# Designing a minibinder for an archaeal NAD(P)H-dependent oxidoreductase

The binder covers a patch of an archaeal NAD(P)H-dependent oxidoreductase made of a helix face, a short strand with its flanking loops, and part of the last helix. This surface mixes hydrophobic side chains, exposed backbone and positive charges.

Target sequence: MASILIIAASDGNNLKLAEIIKEKGEEMGNQMSILDLCAVDFPLFTNARAKATETLEGLSEVMAQMAAVDSWFVVAPEYNGSFPSILNNTIAWLSREGDDFRDLFNSRKVGLGTHSGSDGIYVIVAMRQLFSYLGCNVLGRTLRTSYSKPANPDTIVAMLGELEK

Starting binder: GGLPVFVDIDQDDDVTVALIVQDDDDTELYLFSLDDLTLVDTDSDGNKTYELTVTADGFDIDITATVNLDTGTASATATR

Here is the predicted structure of the unmutated complex.
Amino acid sequence: MASILIIAASDGNNLKLAEIIKEKGEEMGNQMSILDLCAVDFPLFTNARAKATETLEGLSEVMAQMAAVDSWFVVAPEYNGSFPSILNNTIAWLSREGDDFRDLFNSRKVGLGTHSGSDGIYVIVAMRQLFSYLGCNVLGRTLRTSYSKPANPDTIVAMLGELEK
Amino acid sequence: GGLPVFVDIDQDDDVTVALIVQDDDDTELYLFSLDDLTLVDTDSDGNKTYELTVTADGFDIDITATVNLDTGTASATATR
């Protein structure tokens, strides 16, 4: 049994993909939760806004949710060959907190997935670069899905099995 | 030095090696399948090591990728 947070970076098909992963993880006996970044909806990070914001509502709760689990499964669409701006925006706000925000990321196991209108390899490479830069241990196997290539439950089970270790 | 290189194992066990090359003004992403690389070793745990040398931005780049499809693990290095 493990605790796994699914981080969804869009409110459409990738949130639906997050729900599919959650259901499978629960069938395996894991504690699963979803962090919907679109529902969190942090304002766009700018230097001026950050300086004017003493306490961002919801930020400590997001940090606590991300810290309270063993691993993450991040799912995002491919926007312009990359990940959605909301993912980077959320991390920008997280990077303000504490003396060592990297403690949240260092050695963190992360699985990556996408529902994309295309192959999805570009968003996977971009996210791998992001999370690896931040210190995460990103799984080699990824869940790249589309309308013509629906999520394979065996792949989900294999990836969740790696995240449990 | 080492260059950014990543390995992806997809739902069909198809492997993509993604190499990022930066010069003074440009960044390029190169994508290879395992068919583009040469298998050079298989160890007793099932880890398979592949190699490729490519010329990009006027330099030879040596890529080594190690993949284990049973565990879903992969790593790579790329050096100029």
């Amino acid at each position: 049994m493990a605790s796994i947070l699914i981080i969804a970076a869009s409110d459409g098909n990738n949130l639906k993909l997050a729900e599919i992963i959650k259901e499978k993880g629960e069938e395996m006996g894991n504690q699963m939760s979803i962090l919907d970044l679109c529902a969190v909806d942090f304002p766009l990070f700018t230097n001026a806004r950050a300086k004017a914001t003493e306490t961002l509502e919801g930020l400590s709760e997001v940090m606590a949710q991300m810290a309270a689990v063993d691993s993450w499964f991040v799912v995002a669409p491919e926007y312009n060959g990359s990940f959605p701006s909301i993912l980077n925006n959320t991390i920008a706000w997280l990077s303000r907190e504490g003396d060592d925000f990297r403690d949240l990321f260092n050695s963190r196991k992360v699985g990556l997935g996408t529902h994309s209108g295309s192959d999805g390899i570009y968003v996977i490479v971009a996210m791998r670069q992001l999370f690896s830069y931040l210190g995460c241990n990103v799984l080699g196997r990824t869940l790249r899905t589309s309308y013509s290539k629906p999520a394979n439950p065996d792949t989900i089970v294999a990836m969740l099995g790696e995240l449990e270790k | 030095g080492g260059l950014p290189v990543f390995v992806d194992i997809d739902q069909d066990d198809d492997v993509t090696v993604a190499l990022i090359v930066q010069d003074d003004d440009d960044t390029e992403l190169y994508l290879f399948s395992l068919d583009d690389l040469t298998l050079v070793d298989t160890d007793s745990d099932g880890n398979k090591t592949y190699e490729l040398t490519v010329t990009a931005d006027g330099f030879d780049i040596d890529i080594t990728a190690t993949v284990n499809l049973d565990t879903g693990t992969a790593s790579a290095t790329a050096t100029r």

The binder has 80 residues, so any residue numbered above 100 belongs to the target. All structures and binding effects here are computed, not measured. Each round mutates the current lead, initially the starting binder, and is judged against it.

## Round 1: Q11Y and D13S

What happens with tyrosine at loop position 11 and serine in strand 3?

Result: The pair is predicted to diminish binding sharply. In the lead, Q11 lies against L143, A151, N152 and T155 and hydrogen-bonds to the backbone of R144 and N152, while D13 forms a salt bridge with R141. The variant cannot be placed reliably. Tyrosine lacks the amide and serine the charge, so either could be responsible.

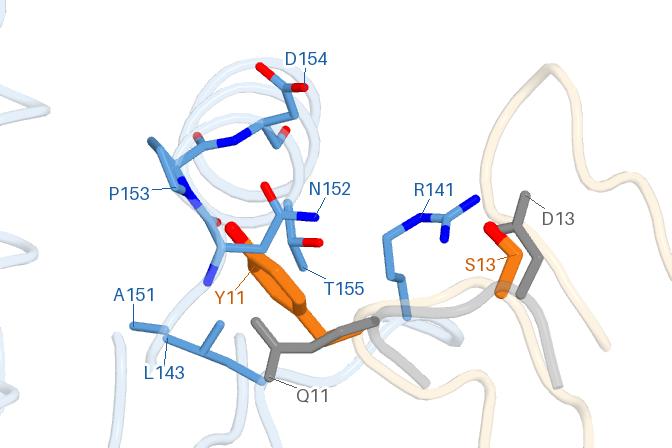
Q11Y and D13S near target R141, L143, N152 and T155, with the variant laid onto the lead's pose, old side chains gray, new ones orange and target residues blue. In every panel, a dashed line is a polar contact in that particular model; a bond that most other predictions lack is treated as absent in the text.

## Round 2: I9Q and Q11F

How do glutamine in strand 2 and phenylalanine at position 11 fare?

Result: They are predicted to be strongly deleterious. I9 normally pairs its backbone with G140 and T142 and rests against G140 and R141. No dependable pose emerges for the variant. Glutamine may suit this snug position poorly, and phenylalanine cannot make Q11's side-chain hydrogen bonds.

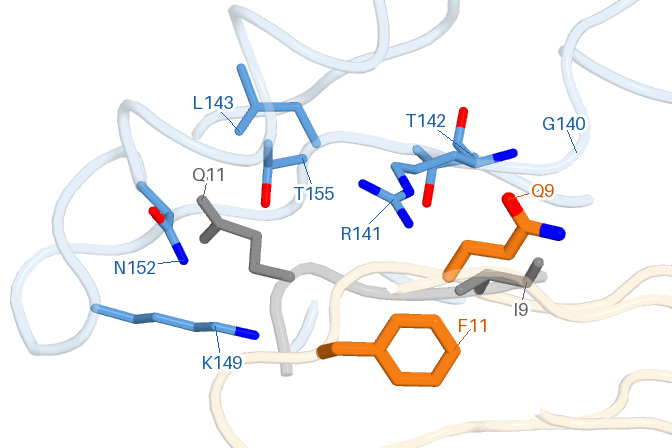
I9Q and Q11F beside target G140, R141, T142, L143 and N152.

## Round 3: F6I and D10L

What follows from isoleucine at loop position 6 and leucine in strand 2?

Result: Predicted binding falls steeply. The lead's F6 covers V125, R128 and Q129 on the helix, and D10 forms salt bridges with R144 and K149. The variant's placement is uncertain, but the loss of a broad ring and of a negative charge are both plausible causes.

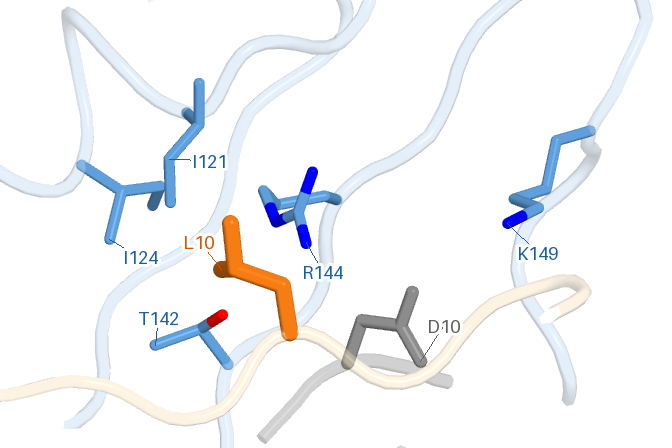
D10L near target R144 and K149, with the variant laid onto the lead's pose.

## Round 4: I20L and L31I

Does it matter if isoleucine and leucine trade places in strands 3 and 4?

Result: The exchange is predicted to be deleterious. I20 only grazes V125 and Q129, and L20 has no lasting contact. I31 touches I121 just as L31 does. These small differences do not clearly explain the decline.

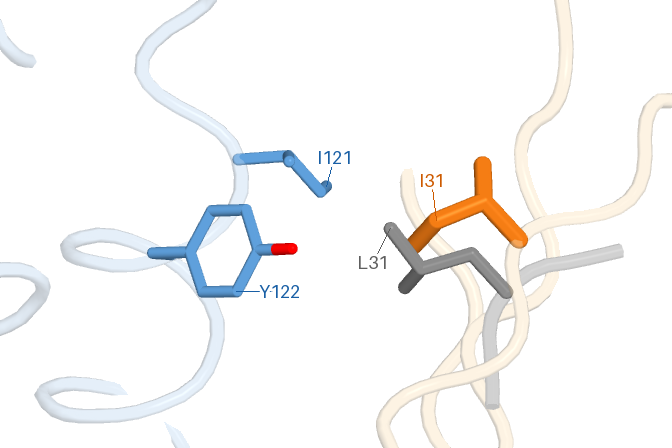
L31I beside target I121 and Y122.

## Round 5: D13W and L31T

What about tryptophan at position 13 with threonine at 31?

Result: This combination is predicted to diminish binding greatly. The model finds no trustworthy arrangement. Tryptophan cannot reproduce D13's salt bridge with R141, and threonine offers I121 less hydrophobic surface than leucine, so both may contribute.

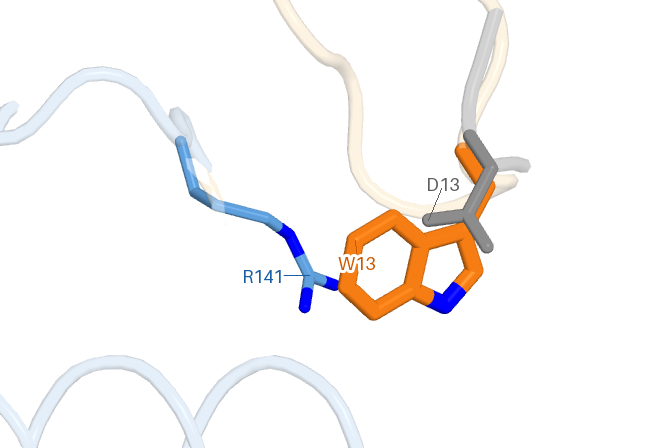
D13W beside target R141.

## Round 6: I9H and G72Q

How does the binder respond to histidine at position 9 and glutamine in strand 8?

Result: The predicted effect is severely deleterious. In the lead, G72 hydrogen-bonds backbone to backbone with R141, between I9's partners G140 and T142. The variant's pose is unresolved. Both mutations may disturb the close approach that these bonds require.

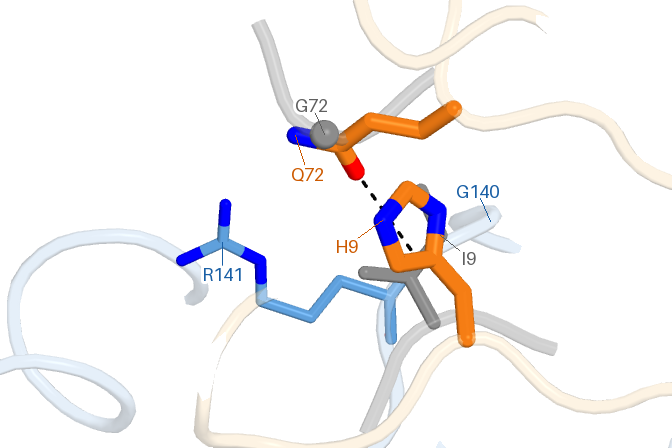
I9H and G72Q beside target G140 and R141.

## Round 7: Q11D and L31M

What do aspartate at position 11 and methionine at 31 bring?

Result: Together they are predicted to weaken binding substantially. No reliable complex is obtained. Aspartate is shorter than glutamine and lacks its hydrogen-bond donor, so it may fail to engage the backbone of R144 and N152. Methionine's effect against I121 cannot be separated out.

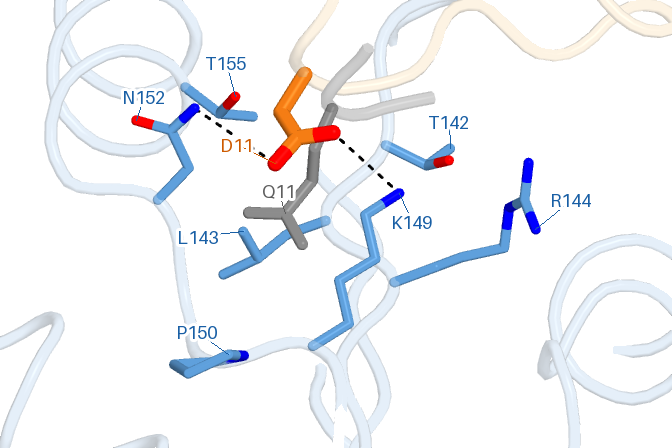
Q11D near target L143, R144, N152 and T155.

## Round 8: I9V and G72W

What if position 9 shrinks to valine while 72 grows to tryptophan?

Result: A large loss of binding is predicted. The variant has no well-defined pose. Valine preserves I9's branched, hydrophobic character, which makes tryptophan the likelier problem, since it adds bulk where G72 meets R141's backbone. That remains an inference.

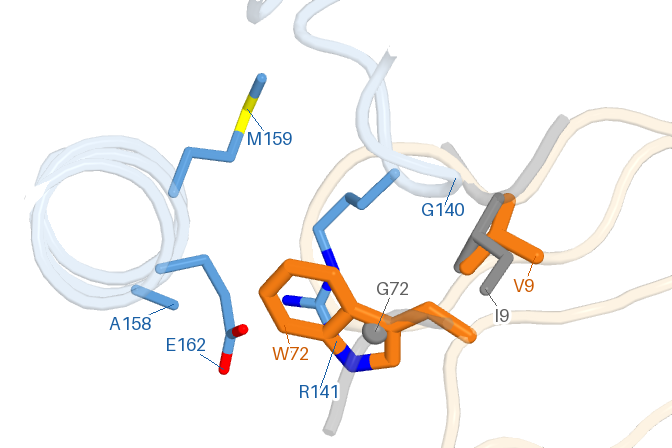
I9V and G72W near target G140, R141, A158, M159 and E162.

## Round 9: Q11E and D13L

What comes of glutamate at position 11 and leucine at 13?

Result: The mutations are predicted to be highly deleterious. The binder's position is left uncertain. Glutamate matches glutamine's shape but cannot ordinarily donate a hydrogen bond to the target's backbone, and leucine removes the charge facing R141. Retaining the binder's net charge is apparently not enough.

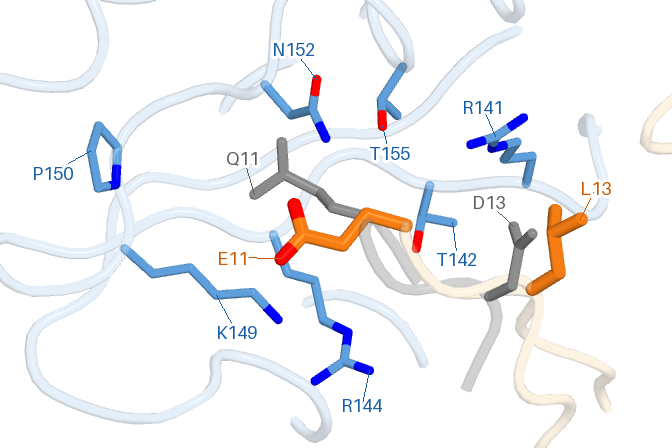
Q11E and D13L near target R141, R144, K149 and N152.

## Round 10: L29V and L31K

How does strand 4 perform with valine and lysine replacing these leucines?

Result: Binding is predicted to drop considerably. V29 keeps L29's contact with Y122, and K31 still touches I121 while adding a salt bridge to D119. Elsewhere, D10 gains contact with R144, including a hydrogen bond to its backbone, and D12 trades its K149 salt bridge for a hydrogen bond to N152. F6 loses Q129, and I9 no longer rests against G140. The new bonds may not repay this looser packing.

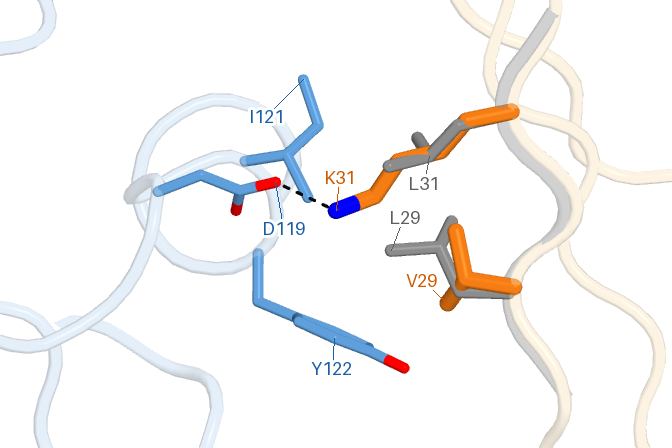
L29V and L31K near target D119, I121 and Y122, with the old binder laid onto the new pose.

## Round 11: I9F and Q11D

What does phenylalanine at position 9 do alongside aspartate at 11?

Result: The pair is predicted to diminish binding markedly. The model cannot settle on a placement. A ring may crowd the spot I9 occupies against G140 and R141, although Q11D also appears in round 7 and could account for both declines.

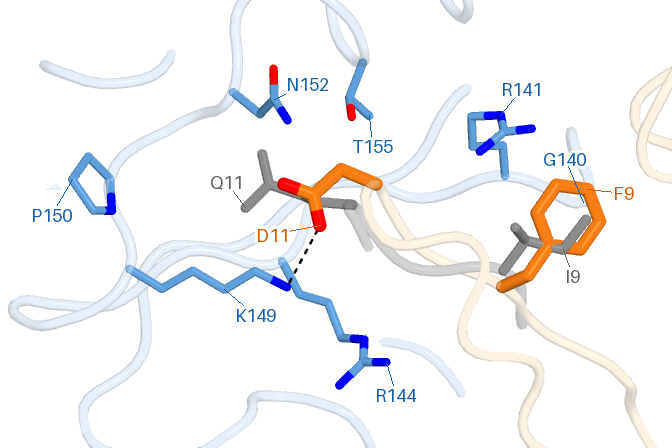
I9F and Q11D near target G140, R141, R144 and N152.

## Round 12: I9Q and Q11E

How do glutamine at position 9 and glutamate at 11 behave together?

Result: They are predicted to be very deleterious. No credible pose is found. The variant gives up both I9's hydrophobic side chain at R141 and Q11's amide near R144 and N152, and the two effects cannot be untangled.

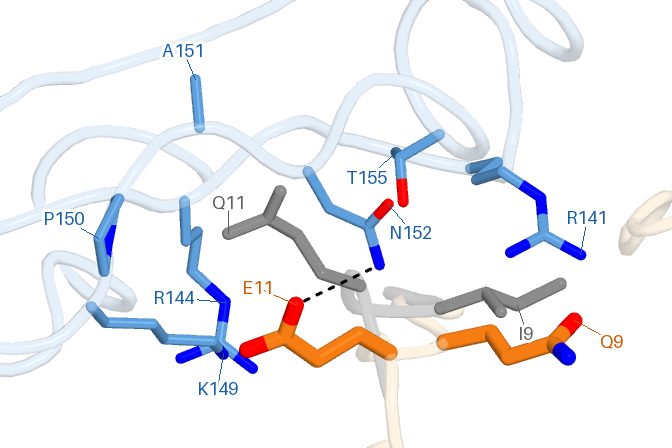
I9Q and Q11E near target R141, R144, P150 and N152.

## Round 13: P4F and A74Y

What is the effect of phenylalanine in strand 1 and tyrosine in strand 8?

Result: These mutations are predicted to boost binding, and the variant becomes the current lead. A74 only brushes G140, whereas Y74 lies against it. Glycine leaves the target's backbone exposed, which can suit a flat ring. D10 also gains a backbone hydrogen bond to R141, and the binder's A18 now meets V125. Neither P4 nor F4 makes lasting target contact, so tyrosine is the more obvious contributor, though its effect is not isolated.

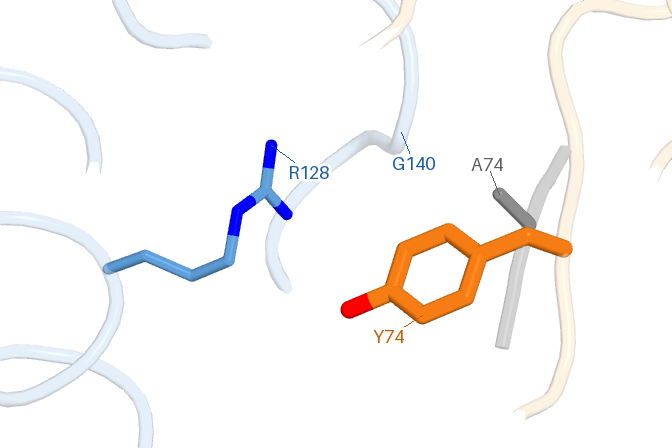
A74Y beside target R128 and G140.

## Round 14: L31M and L69D

What happens with methionine at position 31 and aspartate at loop position 69?

Result: The prediction is strongly deleterious. M31 touches I121 and Y122, as L31 does in the current lead. D69, however, loses L69's backbone hydrogen bond to R141, while T16 parts from I121 and A18 from V125. Aspartate could make the same backbone bond, so its loss suggests a shift in the loop or the binder's seating.

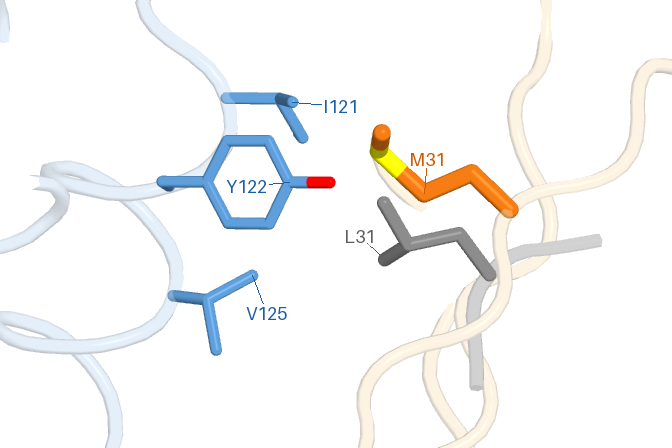
L31M near target I121, Y122 and V125.

## Round 15: A18P and T73D

How do proline in strand 3 and aspartate in strand 8 fare?

Result: The pair is predicted to be beneficial, and this variant takes over as the current lead. P18 keeps A18's contact with V125. T73 has no steady partner, while D73 sits near the similarly charged E162, normally a drawback. Y74 gains hydrogen bonds to R128 and the backbone of V138, plus contact with L139, while D10 loses its backbone bond to R141. Better seating of Y74 may explain the gain, but neither mutation can be credited alone.

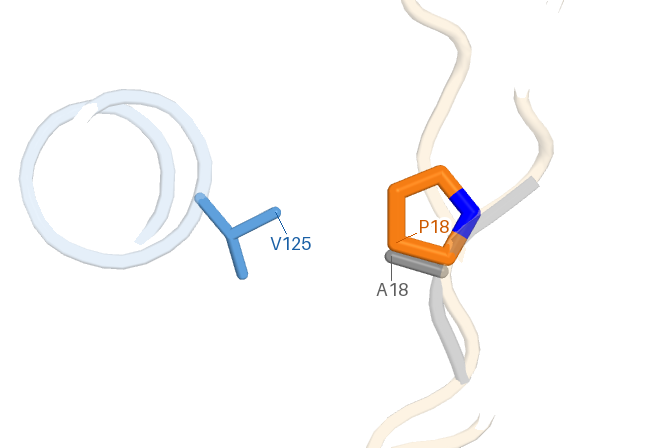
A18P beside target V125.

## Round 16: D8Y and L31E

What results from tyrosine in strand 2 and glutamate at position 31?

Result: The pair is predicted to diminish binding heavily. In the lead, D8 touches I121 and T142, hydrogen-bonds to T142 and forms a salt bridge with R144. The variant cannot be positioned with confidence. Tyrosine replaces that compact charge with bulk, and glutamate brings charge to the largely hydrophobic surface of I121 and Y122.

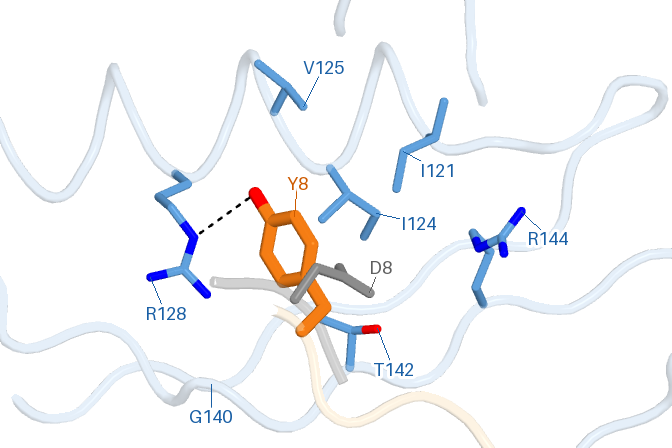
D8Y near target I121, I124, T142 and R144.

## The final design

The best design overall comes from round 15 and carries P4F, A18P, T73D and A74Y. It is predicted to bind far better than the starting binder, with a confidently modelled interface.

Final binder: GGLFVFVDIDQDDDVTVPLIVQDDDDTELYLFSLDDLTLVDTDSDGNKTYELTVTADGFDIDITATVNLDTGDYSATATR

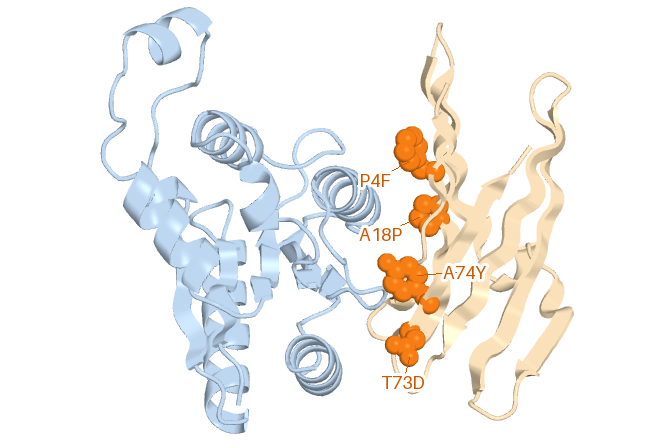
The final complex, with the target pale blue, the binder pale orange and side chains that differ from the start as orange spheres.

## What this target wants

Because every round changes two residues, preferences at single positions are inferences.

The predictions favor backbone hydrogen bonding to the target's G140 to T142 stretch, supplied in the final design by I9 and L69. They favor aspartates at 8 and 10 facing R144, at 12 facing K149 and at 13 facing R141. Position 11 appears to need glutamine, whose amide can bond to the target's backbone around R144, P150 and N152.

On the helix, the models favor nonpolar cover: F6 against R128 and Q129, P18 against V125, and L29 and L31 over the I121 and Y122 patch, assisted by T16. V7 adds a backbone hydrogen bond to R128. Tyrosine suits position 74, where it covers L139 and G140 and hydrogen-bonds to R128 and V138.

The predictions argue against aromatic or acidic residues at 11, replacing I9 or L31, adding bulk at G72, putting aspartate at 69, and removing the charges at 8, 10 or 13. They favor keeping this network intact while adding contact beside it.